# Designing a nanobody against an archaeal EF-Tu-like domain

The target was a protein from unclassified archaea containing a translation elongation factor EF-Tu-like domain, and the sequence used may cover just one domain.

Target sequence: MGEFLIQSPFADGDEMVLQGIVQSGTVYIGTRLKLIGVEAAVISIEQFNKKISSASQGMNVGLRIKRVKDAEHLSDKIVEF

Starting nanobody: QVQLQESGGGLVQPGGSLTLSCAASGYTDNVLLLGWFRQAPGKENEGVAAINPYTGFPTYADSVKGRFTISRDNAKDTVYLRMNSLKPEDTAIYYCASEVLDRERNRIQYYWGQGTQVTVSS

Predicted starting complex, target first:
């Protein structure tokens, strides 16, 4: 069980990037984020526009997911995974 | 416009120490992450260390953990990389980098310095 603070969501075609900070736990590719009303699997983890394999507590990363509706409501939210 | 200027590189013997500095100017938006990358001859650019400018939380590549320390001077817009126990394989051009949130364009902007050479050789 982990938590991710979403700072800003960014749309990218059919995908989006959730820029934020891992509050606890470790995120991997395939980790499922419990968003508001939906779950989303992490497609890739990005830092400095490069892909990395995981992100642990304290890291500031972008989590790429399939685009979800009403993404602007995710700003400043902590989501579980 | 954002400018990053590295300094502090040089020639040092194995086991020696250096501290790199990166002076930043021109930020008009939120800085999300500050970091150091390096590129050795014939190798790909690799991340060395990064620091969250608000929390001060650092991360390191496995190859430098315990030897390198990233830190930030909140008052001077300067980030440092203290490098101890240097090895020949640490020889590279070291680049300062930043991630900045551009709220007007709703995107992450990436900025890089010109690099500073570190050579570890007897």
């Amino acid at each position: 069980m982990g938590e991710f603070l979403i700072q800003s969501p960014f749309a990218d075609g059919d995908e989006m990037v959730l820029q934020g900070i891992v509050q606890s736990g470790t995120v991997y590719i395939g980790t499922r984020l419990k968003l508001i009303g939906v779950e989303a699997a992490v497609i890739s983890i990005e830092q400095f526009n490069k892909k990395i394999s995981s992100a642990s507590q304290g890291m500031n990363v972008g989590l790429r997911i399939k685009r979800v509706k009403d993404a602007e409501h995710l700003s400043d939210k902590i989501v579980e995974f | 416009q954002v400018q990053l200027q590295e300094s502090g590189g040089g020639l040092v013997q194995p086991g020696g120490s250096l501290t790199l500095s990166c002076a930043a100017s021109g930020y008009t938006d939120n800085v999300l992450l500050l970091g150091w990358f390096r590129q050795a001859p014939g190798k790909e650019n690799e991340g060395v260390a990064a620091i969250n400018p608000y929390t001060g939380f650092p991360t390191y590549a496995d190859s430098v953990k315990g030897r390198f320390t990233i830190s930030r001077d909140n008052a001077k817009d300067t980030v440092y990389l203290r490098m101890n126990s240097l090895k020949p394989e640490d020889t590279a051009i070291y680049y300062c980098a930043s991630e900045v949130l551009d709220r007007e364009r709703n995107r992450i902007q990436y900025y890089w310095g010109q690099g500073t050479q570190v050579t570890v050789s007897s």

The site comprised target strand residues, including Phe10, Gln19, Ile21 and Gly58 to Asn60, and loop residues, including Gln47 to Lys50. Numbering is sequential along each chain, not by an antibody scheme. All structures and binding effects here came from computation rather than measurement.

## 1. Positions 35 and 52

Isoleucine in place of Gly35 (CDR1), with serine in place of Asn52 (CDR2), ranked worse than the start. Neither design could be placed reliably on the target, so contacts offered no explanation. The start remained the parent sequence, the running best that only a better-ranked variant replaced.

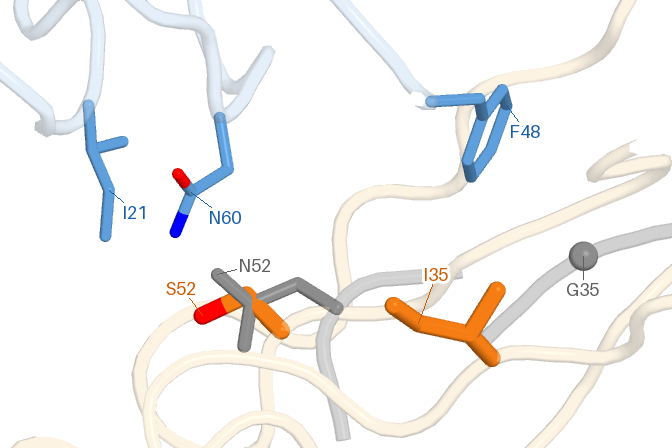
Serine in place of Asn52 and isoleucine in place of Gly35, with old side chains gray, new ones orange, and target Ile21, Phe48 and Asn60 blue. Each close-up shows one of several predicted models, with close polar atoms joined by dashes; a bond that most other predictions lack is treated as absent in the text.

## 2. Positions 33 and 110

Asparagine in place of Leu33 (CDR1) and threonine in place of Tyr110 (CDR3) were predicted to boost binding greatly, and both were kept. A definite pose emerged. Asn33 lay against target Gln47 and Phe48 and hydrogen-bonded to Gln47 and the Asn60 backbone, while Thr110 touched target Phe48 and hydrogen-bonded to Asn49. Compact polar side chains probably suited an aromatic ring surrounded by amides, though neither substitution was tested alone.

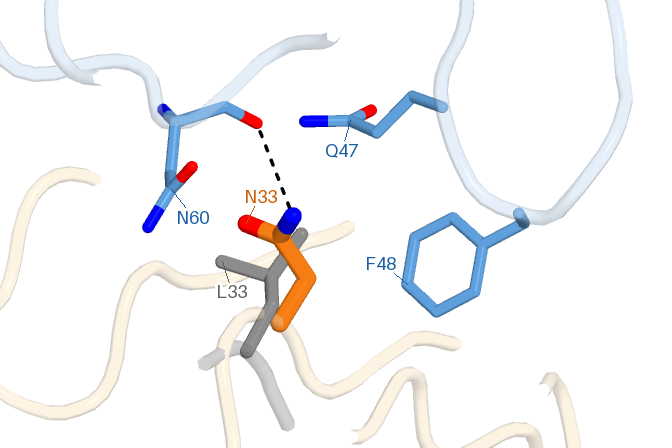
Asparagine in place of Leu33, with target Gln47, Phe48 and Asn60.

## 3. Positions 32, 52 and 97

Isoleucine in place of Leu32 (CDR1), methionine in place of Asn52 and tyrosine in place of Ala97 (CDR3) ranked far worse. In the parent sequence, Leu32 met target Gln19, Asn52 hydrogen-bonded to the target's Gly58 backbone, and Ala97 sat against target Phe48. The variant had no dependable pose, perhaps because tyrosine could not fit where a methyl group had.

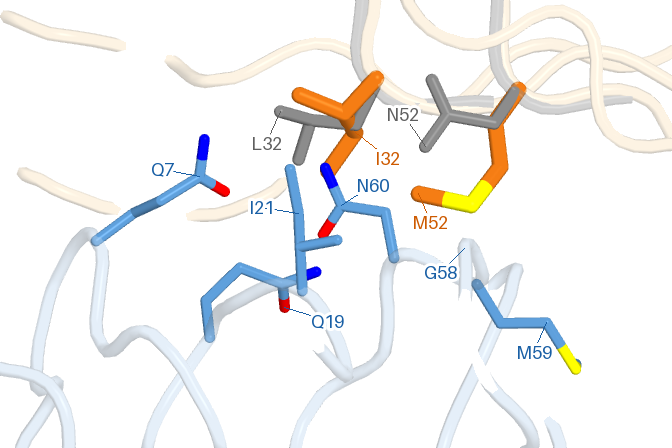
Methionine in place of Asn52 and isoleucine in place of Leu32, overlaid on the earlier pose, with target Gln19, Gly58 and Asn60.

## 4. Positions 97, 98 and 99

In CDR3, tyrosine in place of Ala97, phenylalanine in place of Ser98 and valine in place of Glu99 were predicted to diminish binding sharply. All three originals had bordered target Phe48, Ser98 only marginally. Glu99 had also touched target Gln47 and hydrogen-bonded to the Phe48 backbone, which valine's side chain cannot do. The pose again became uncertain, making Tyr97 a shared suspect.

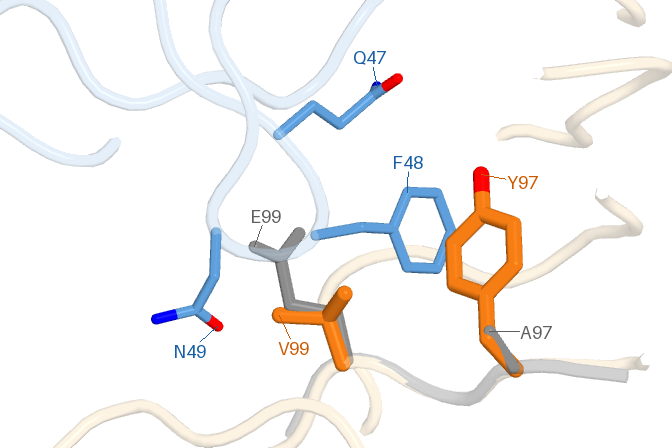
Valine in place of Glu99 and tyrosine in place of Ala97, overlaid on the earlier pose, with target Gln47, Phe48 and Asn49.

## 5. Positions 101 and 110

With alanine in place of Leu101 (CDR3) and tyrosine in place of Thr110, the design ranked far worse. Alanine lost leucine's contact with target Phe10. Tyrosine still reached target Phe48 and Asn49, but without the hydrogen bond. Binder Ala50 and Trp112 also lost contact with target Phe48 and Lys50, respectively, suggesting that the large ring displaced the loop.

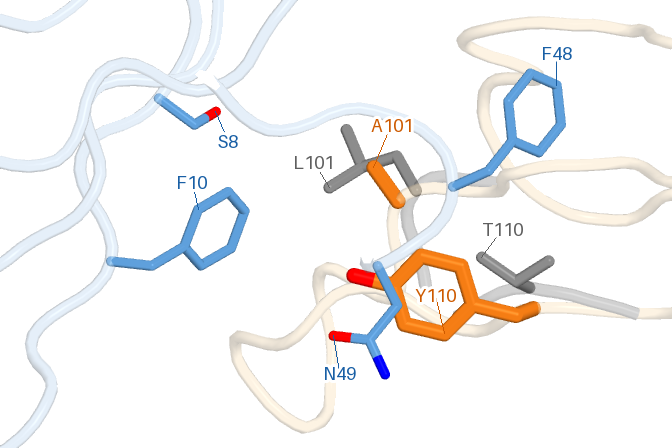
Tyrosine in place of Thr110 and alanine in place of Leu101, with target Phe10, Phe48 and Asn49.

## 6. Positions 59 and 108

Aspartate in place of Thr59 (CDR2) and leucine in place of Ile108 (CDR3) ranked worse. The former still met target Met59, and the latter target Phe10 and Gln19, so the contacts left the drop unexplained. A charge beside nonpolar methionine may have been costly.

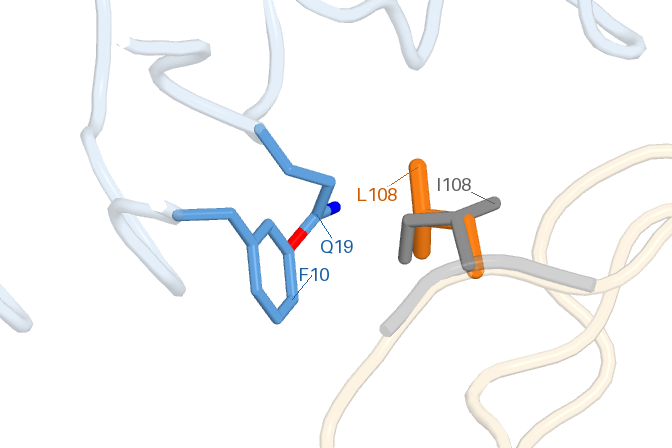
Leucine in place of Ile108, with target Phe10 and Gln19.

## 7. Positions 32, 57 and 98

Isoleucine in place of Leu32, tyrosine in place of Phe57 (CDR2) and isoleucine in place of Ser98 left the ranking essentially unchanged and were not kept. Ile32 stayed against target Gln19, and its backbone gained a hydrogen bond to target Asn60. Either ring at 57 covered target Gly58 and Met59, while residue 98 still only grazed target Phe48.

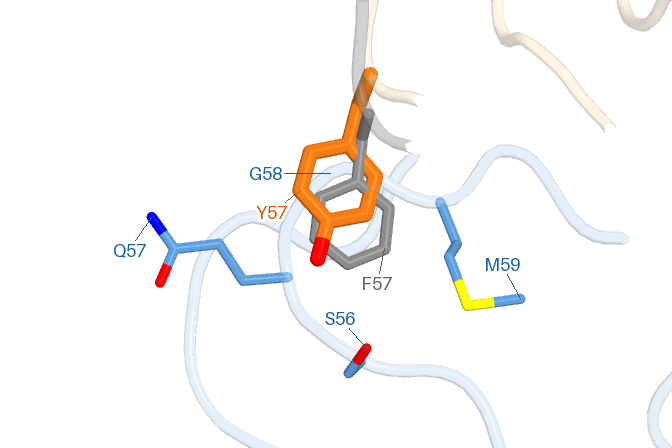
Tyrosine in place of Phe57, with target Gly58 and Met59.

## 8. Positions 55, 107 and 110

Isoleucine in place of Thr55 (CDR2), asparagine in place of Arg107 (CDR3) and serine in place of Thr110 were predicted to diminish binding. Lacking a hydroxyl, Ile55 lost the hydrogen bond to the target's Gly58 backbone. Ser110 kept the bond to target Asn49, but both it and binder Ala50 came off target Phe48, hinting that threonine's methyl mattered. Residue 107 remained at the fringe of target Phe10.

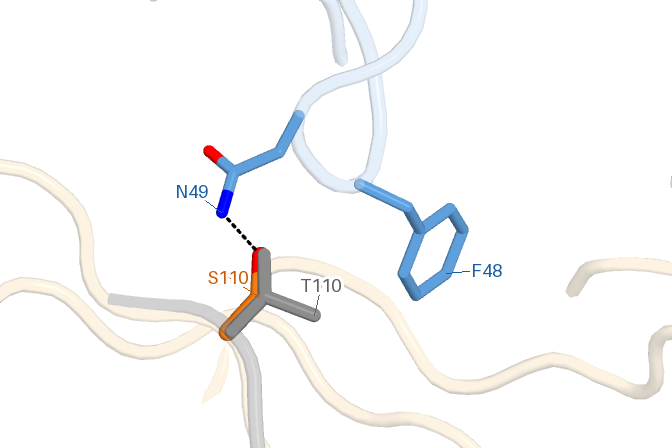
Serine in place of Thr110, with target Phe48 and Asn49.

## 9. Positions 52 and 108

Alanine in place of Asn52 and valine in place of Ile108 ranked better, and both entered the parent sequence. Ala52 gave up the hydrogen bond to target Gly58, while binder Thr55 gained packing there. Val108 retained contact with target Phe10 and Gln19. The smaller side chains may have allowed a closer fit.

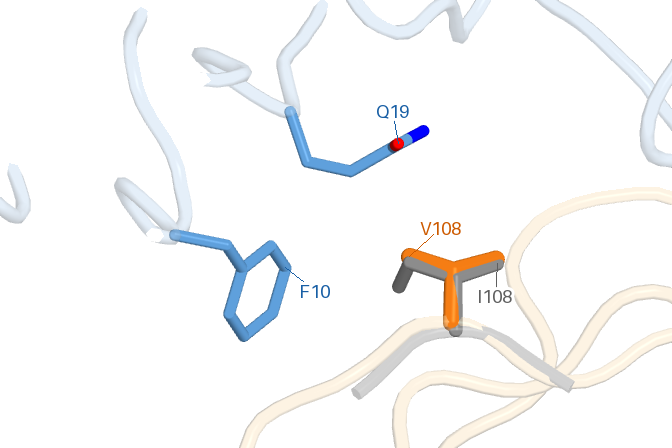
Valine in place of Ile108, with target Phe10 and Gln19.

## 10. Positions 33, 54 and 59

Glycine in place of Asn33, with valine in place of both Tyr54 (CDR2) and Thr59, ranked far worse. The valines preserved contacts with target Ile21 and Met59, respectively. Glycine, however, lost target Gln47 and the bond to the Asn60 backbone, and scarcely reached Phe48, making it the likeliest cause.

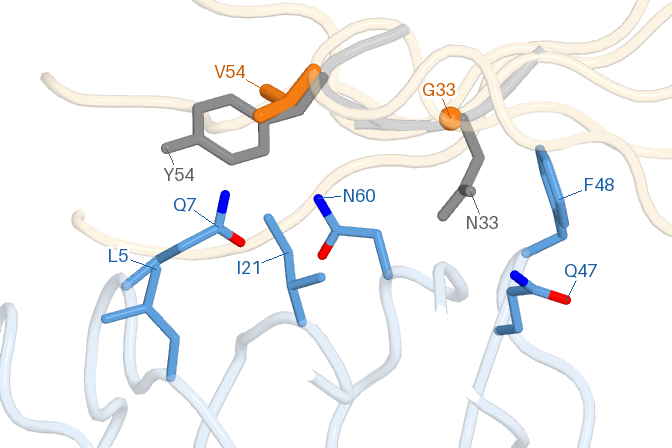
Glycine in place of Asn33 and valine in place of Tyr54, with target Ile21, Gln47, Phe48 and Asn60.

## 11. Positions 52 and 55

Serine in place of Ala52 and valine in place of Thr55 were predicted to diminish binding. Ser52 added a hydrogen bond to target Asn60. Valine, similar to threonine in shape, still rested on target Ile21 and Gly58 but lost the bond to the Gly58 backbone, which apparently outweighed the gains.

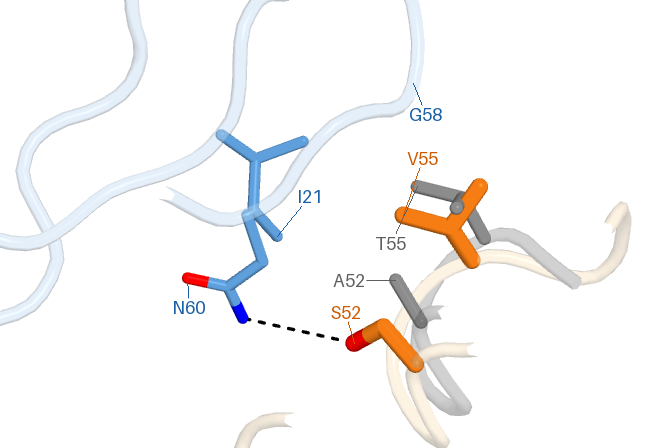
Valine in place of Thr55 and serine in place of Ala52, with target Ile21, Gly58 and Asn60.

## 12. Positions 32 and 54

A variant with aspartate in place of Leu32 and phenylalanine in place of Tyr54 ranked worse. Asp32 traded leucine's packing against target Gln19 for hydrogen bonds to target Gln7 and Gln19 and contact with Asn60. Phe54 stayed on target Ile21. The new bonds may not have repaid the cost of stripping water from a carboxylate.

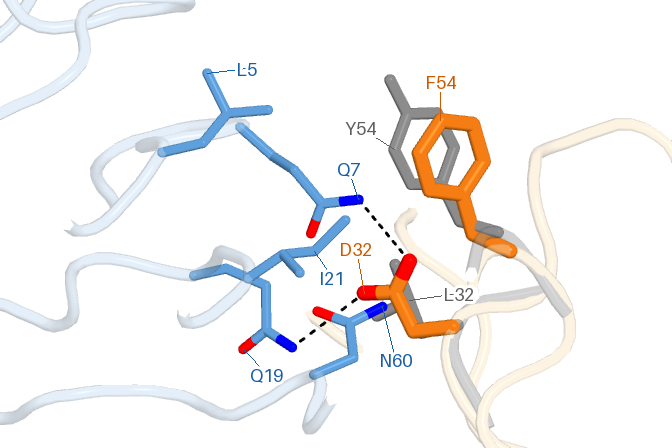
Aspartate in place of Leu32 and phenylalanine in place of Tyr54, with target Gln7, Gln19 and Ile21.

## 13. Positions 34, 55 and 59

Glutamate in place of Leu34 (CDR1), serine in place of Thr55 and aspartate in place of Thr59 ranked far worse. Despite its hydroxyl, Ser55 lost the bond to target Gly58, and both it and binder Tyr54 left target Ile21. Glu34 still skimmed target Phe48 and Asp59 still met target Met59, but their charges may have added a penalty.

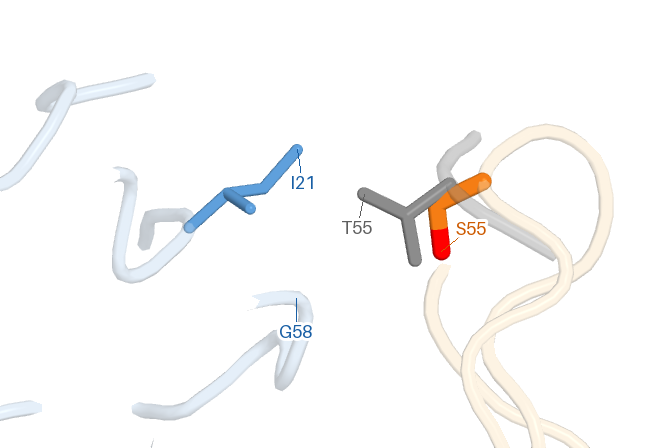
Serine in place of Thr55, with target Ile21 and Gly58.

## 14. Positions 33 and 110

Valine in place of Asn33 and glycine in place of Thr110 were predicted to diminish binding severely. Valine stayed against target Gln47 and Phe48 but could not bond to the Asn60 backbone. Glycine lost threonine's contact with target Phe48, and the binder's Ala50 and Trp112 contacts disappeared again, suggesting a looser hold on that loop.

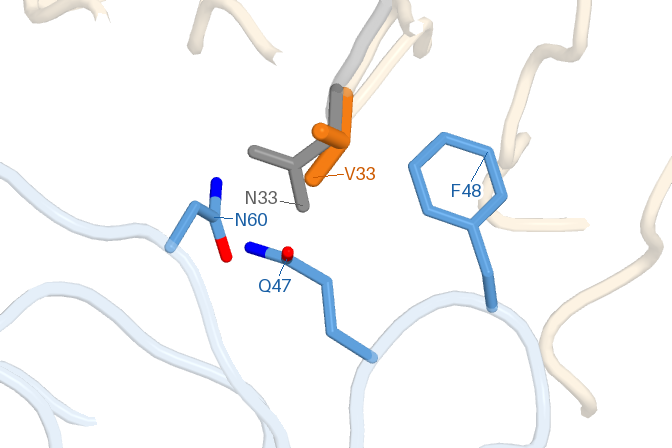
Valine in place of Asn33, with target Gln47, Phe48 and Asn60.

## 15. Positions 101 and 107

Methionine in place of Leu101 and lysine in place of Arg107 ranked about level with the parent sequence, which was retained. Methionine supplied similar nonpolar contact with target Phe10, and lysine, like arginine, hardly reached that ring.

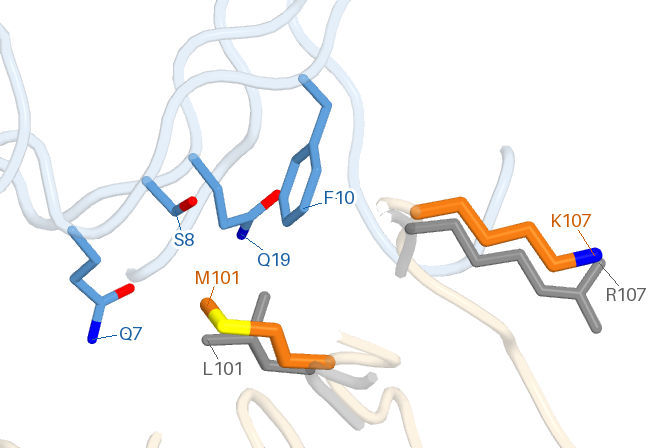
Methionine in place of Leu101 and lysine in place of Arg107, with target Phe10 and Gln19.

## 16. Positions 50, 54 and 57

In CDR2, isoleucine in place of Ala50, alanine in place of Tyr54 and valine in place of Phe57 ranked better and were carried forward. Ile50 reached target Gln47 as well as Phe48. Ala54 only brushed target Ile21, Val57 kept target Gly58 but lost Met59, and binder Trp112 left target Lys50. Fuller packing around Phe48 may have outweighed these losses, although no substitution was isolated.

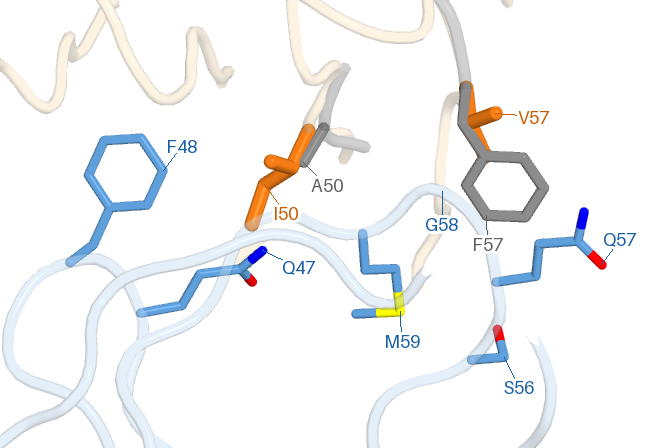
Valine in place of Phe57 and isoleucine in place of Ala50, with target Gln47, Phe48, Gly58 and Met59.

## 17. Positions 35 and 98

Threonine in place of Gly35 and phenylalanine in place of Ser98 ranked worse. Thr35 made fuller contact with target Phe48 than glycine had, but binder Ile50 lost target Gln47, possibly through crowding. Phe98, like serine, made little contact with target Phe48.

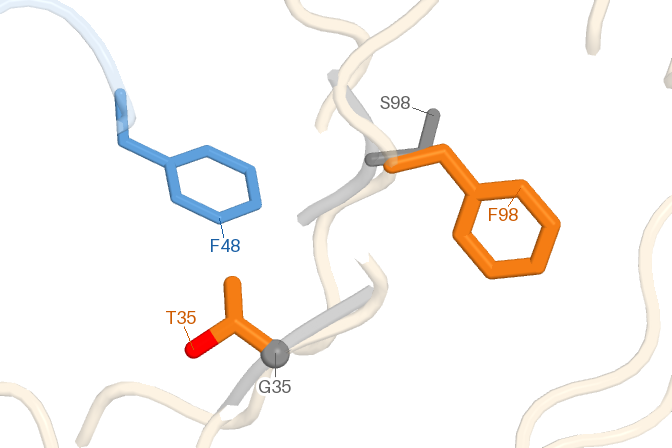
Threonine in place of Gly35 and phenylalanine in place of Ser98, with target Phe48.

## What the predictions favored

The best design came from trial 16. It ranked far better than the start and had a confidently predicted interface, carrying the new residues Asn33, Ile50, Ala52, Ala54, Val57, Val108 and Thr110.

Final sequence: QVQLQESGGGLVQPGGSLTLSCAASGYTDNVLNLGWFRQAPGKENEGVAIIAPATGVPTYADSVKGRFTISRDNAKDTVYLRMNSLKPEDTAIYYCASEVLDRERNRVQTYWGQGTQVTVSS

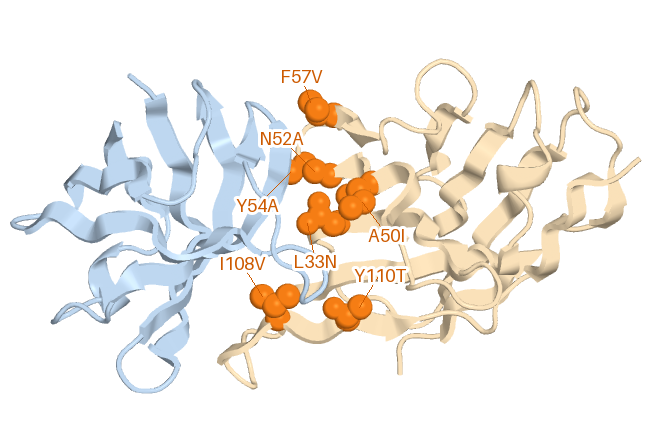
The final complex, with the target pale blue, the binder pale orange and side chains that differ from the start as orange spheres.

Above all, the predictions favored surrounding target Phe48, here with binder Asn33, framework Phe37, Ile50, Ala97, Glu99 and Thr110. They also favored hydrogen bonds to the target backbone: from the Asn33 amide to Asn60, from Glu99 to Phe48, and from Thr55 to Gly58. Position 55 seemed to need both threonine's hydroxyl and its methyl.

Along the strands, aliphatic side chains fared well: binder Leu32 against target Gln19, leucine or methionine at 101 against target Phe10, and Val108 against both. Small residues at binder positions 52, 54 and 57 sufficed, with neutral Thr59 beside target Met59.

Because substitutions came in groups, the warnings remain inferences. The predictions argued against bulk at binder positions 35 and 97, tyrosine or anything smaller than threonine at 110, acidic residues at 32, 34 and 59, and giving up the hydrogen bonds made by Asn33 and Thr55.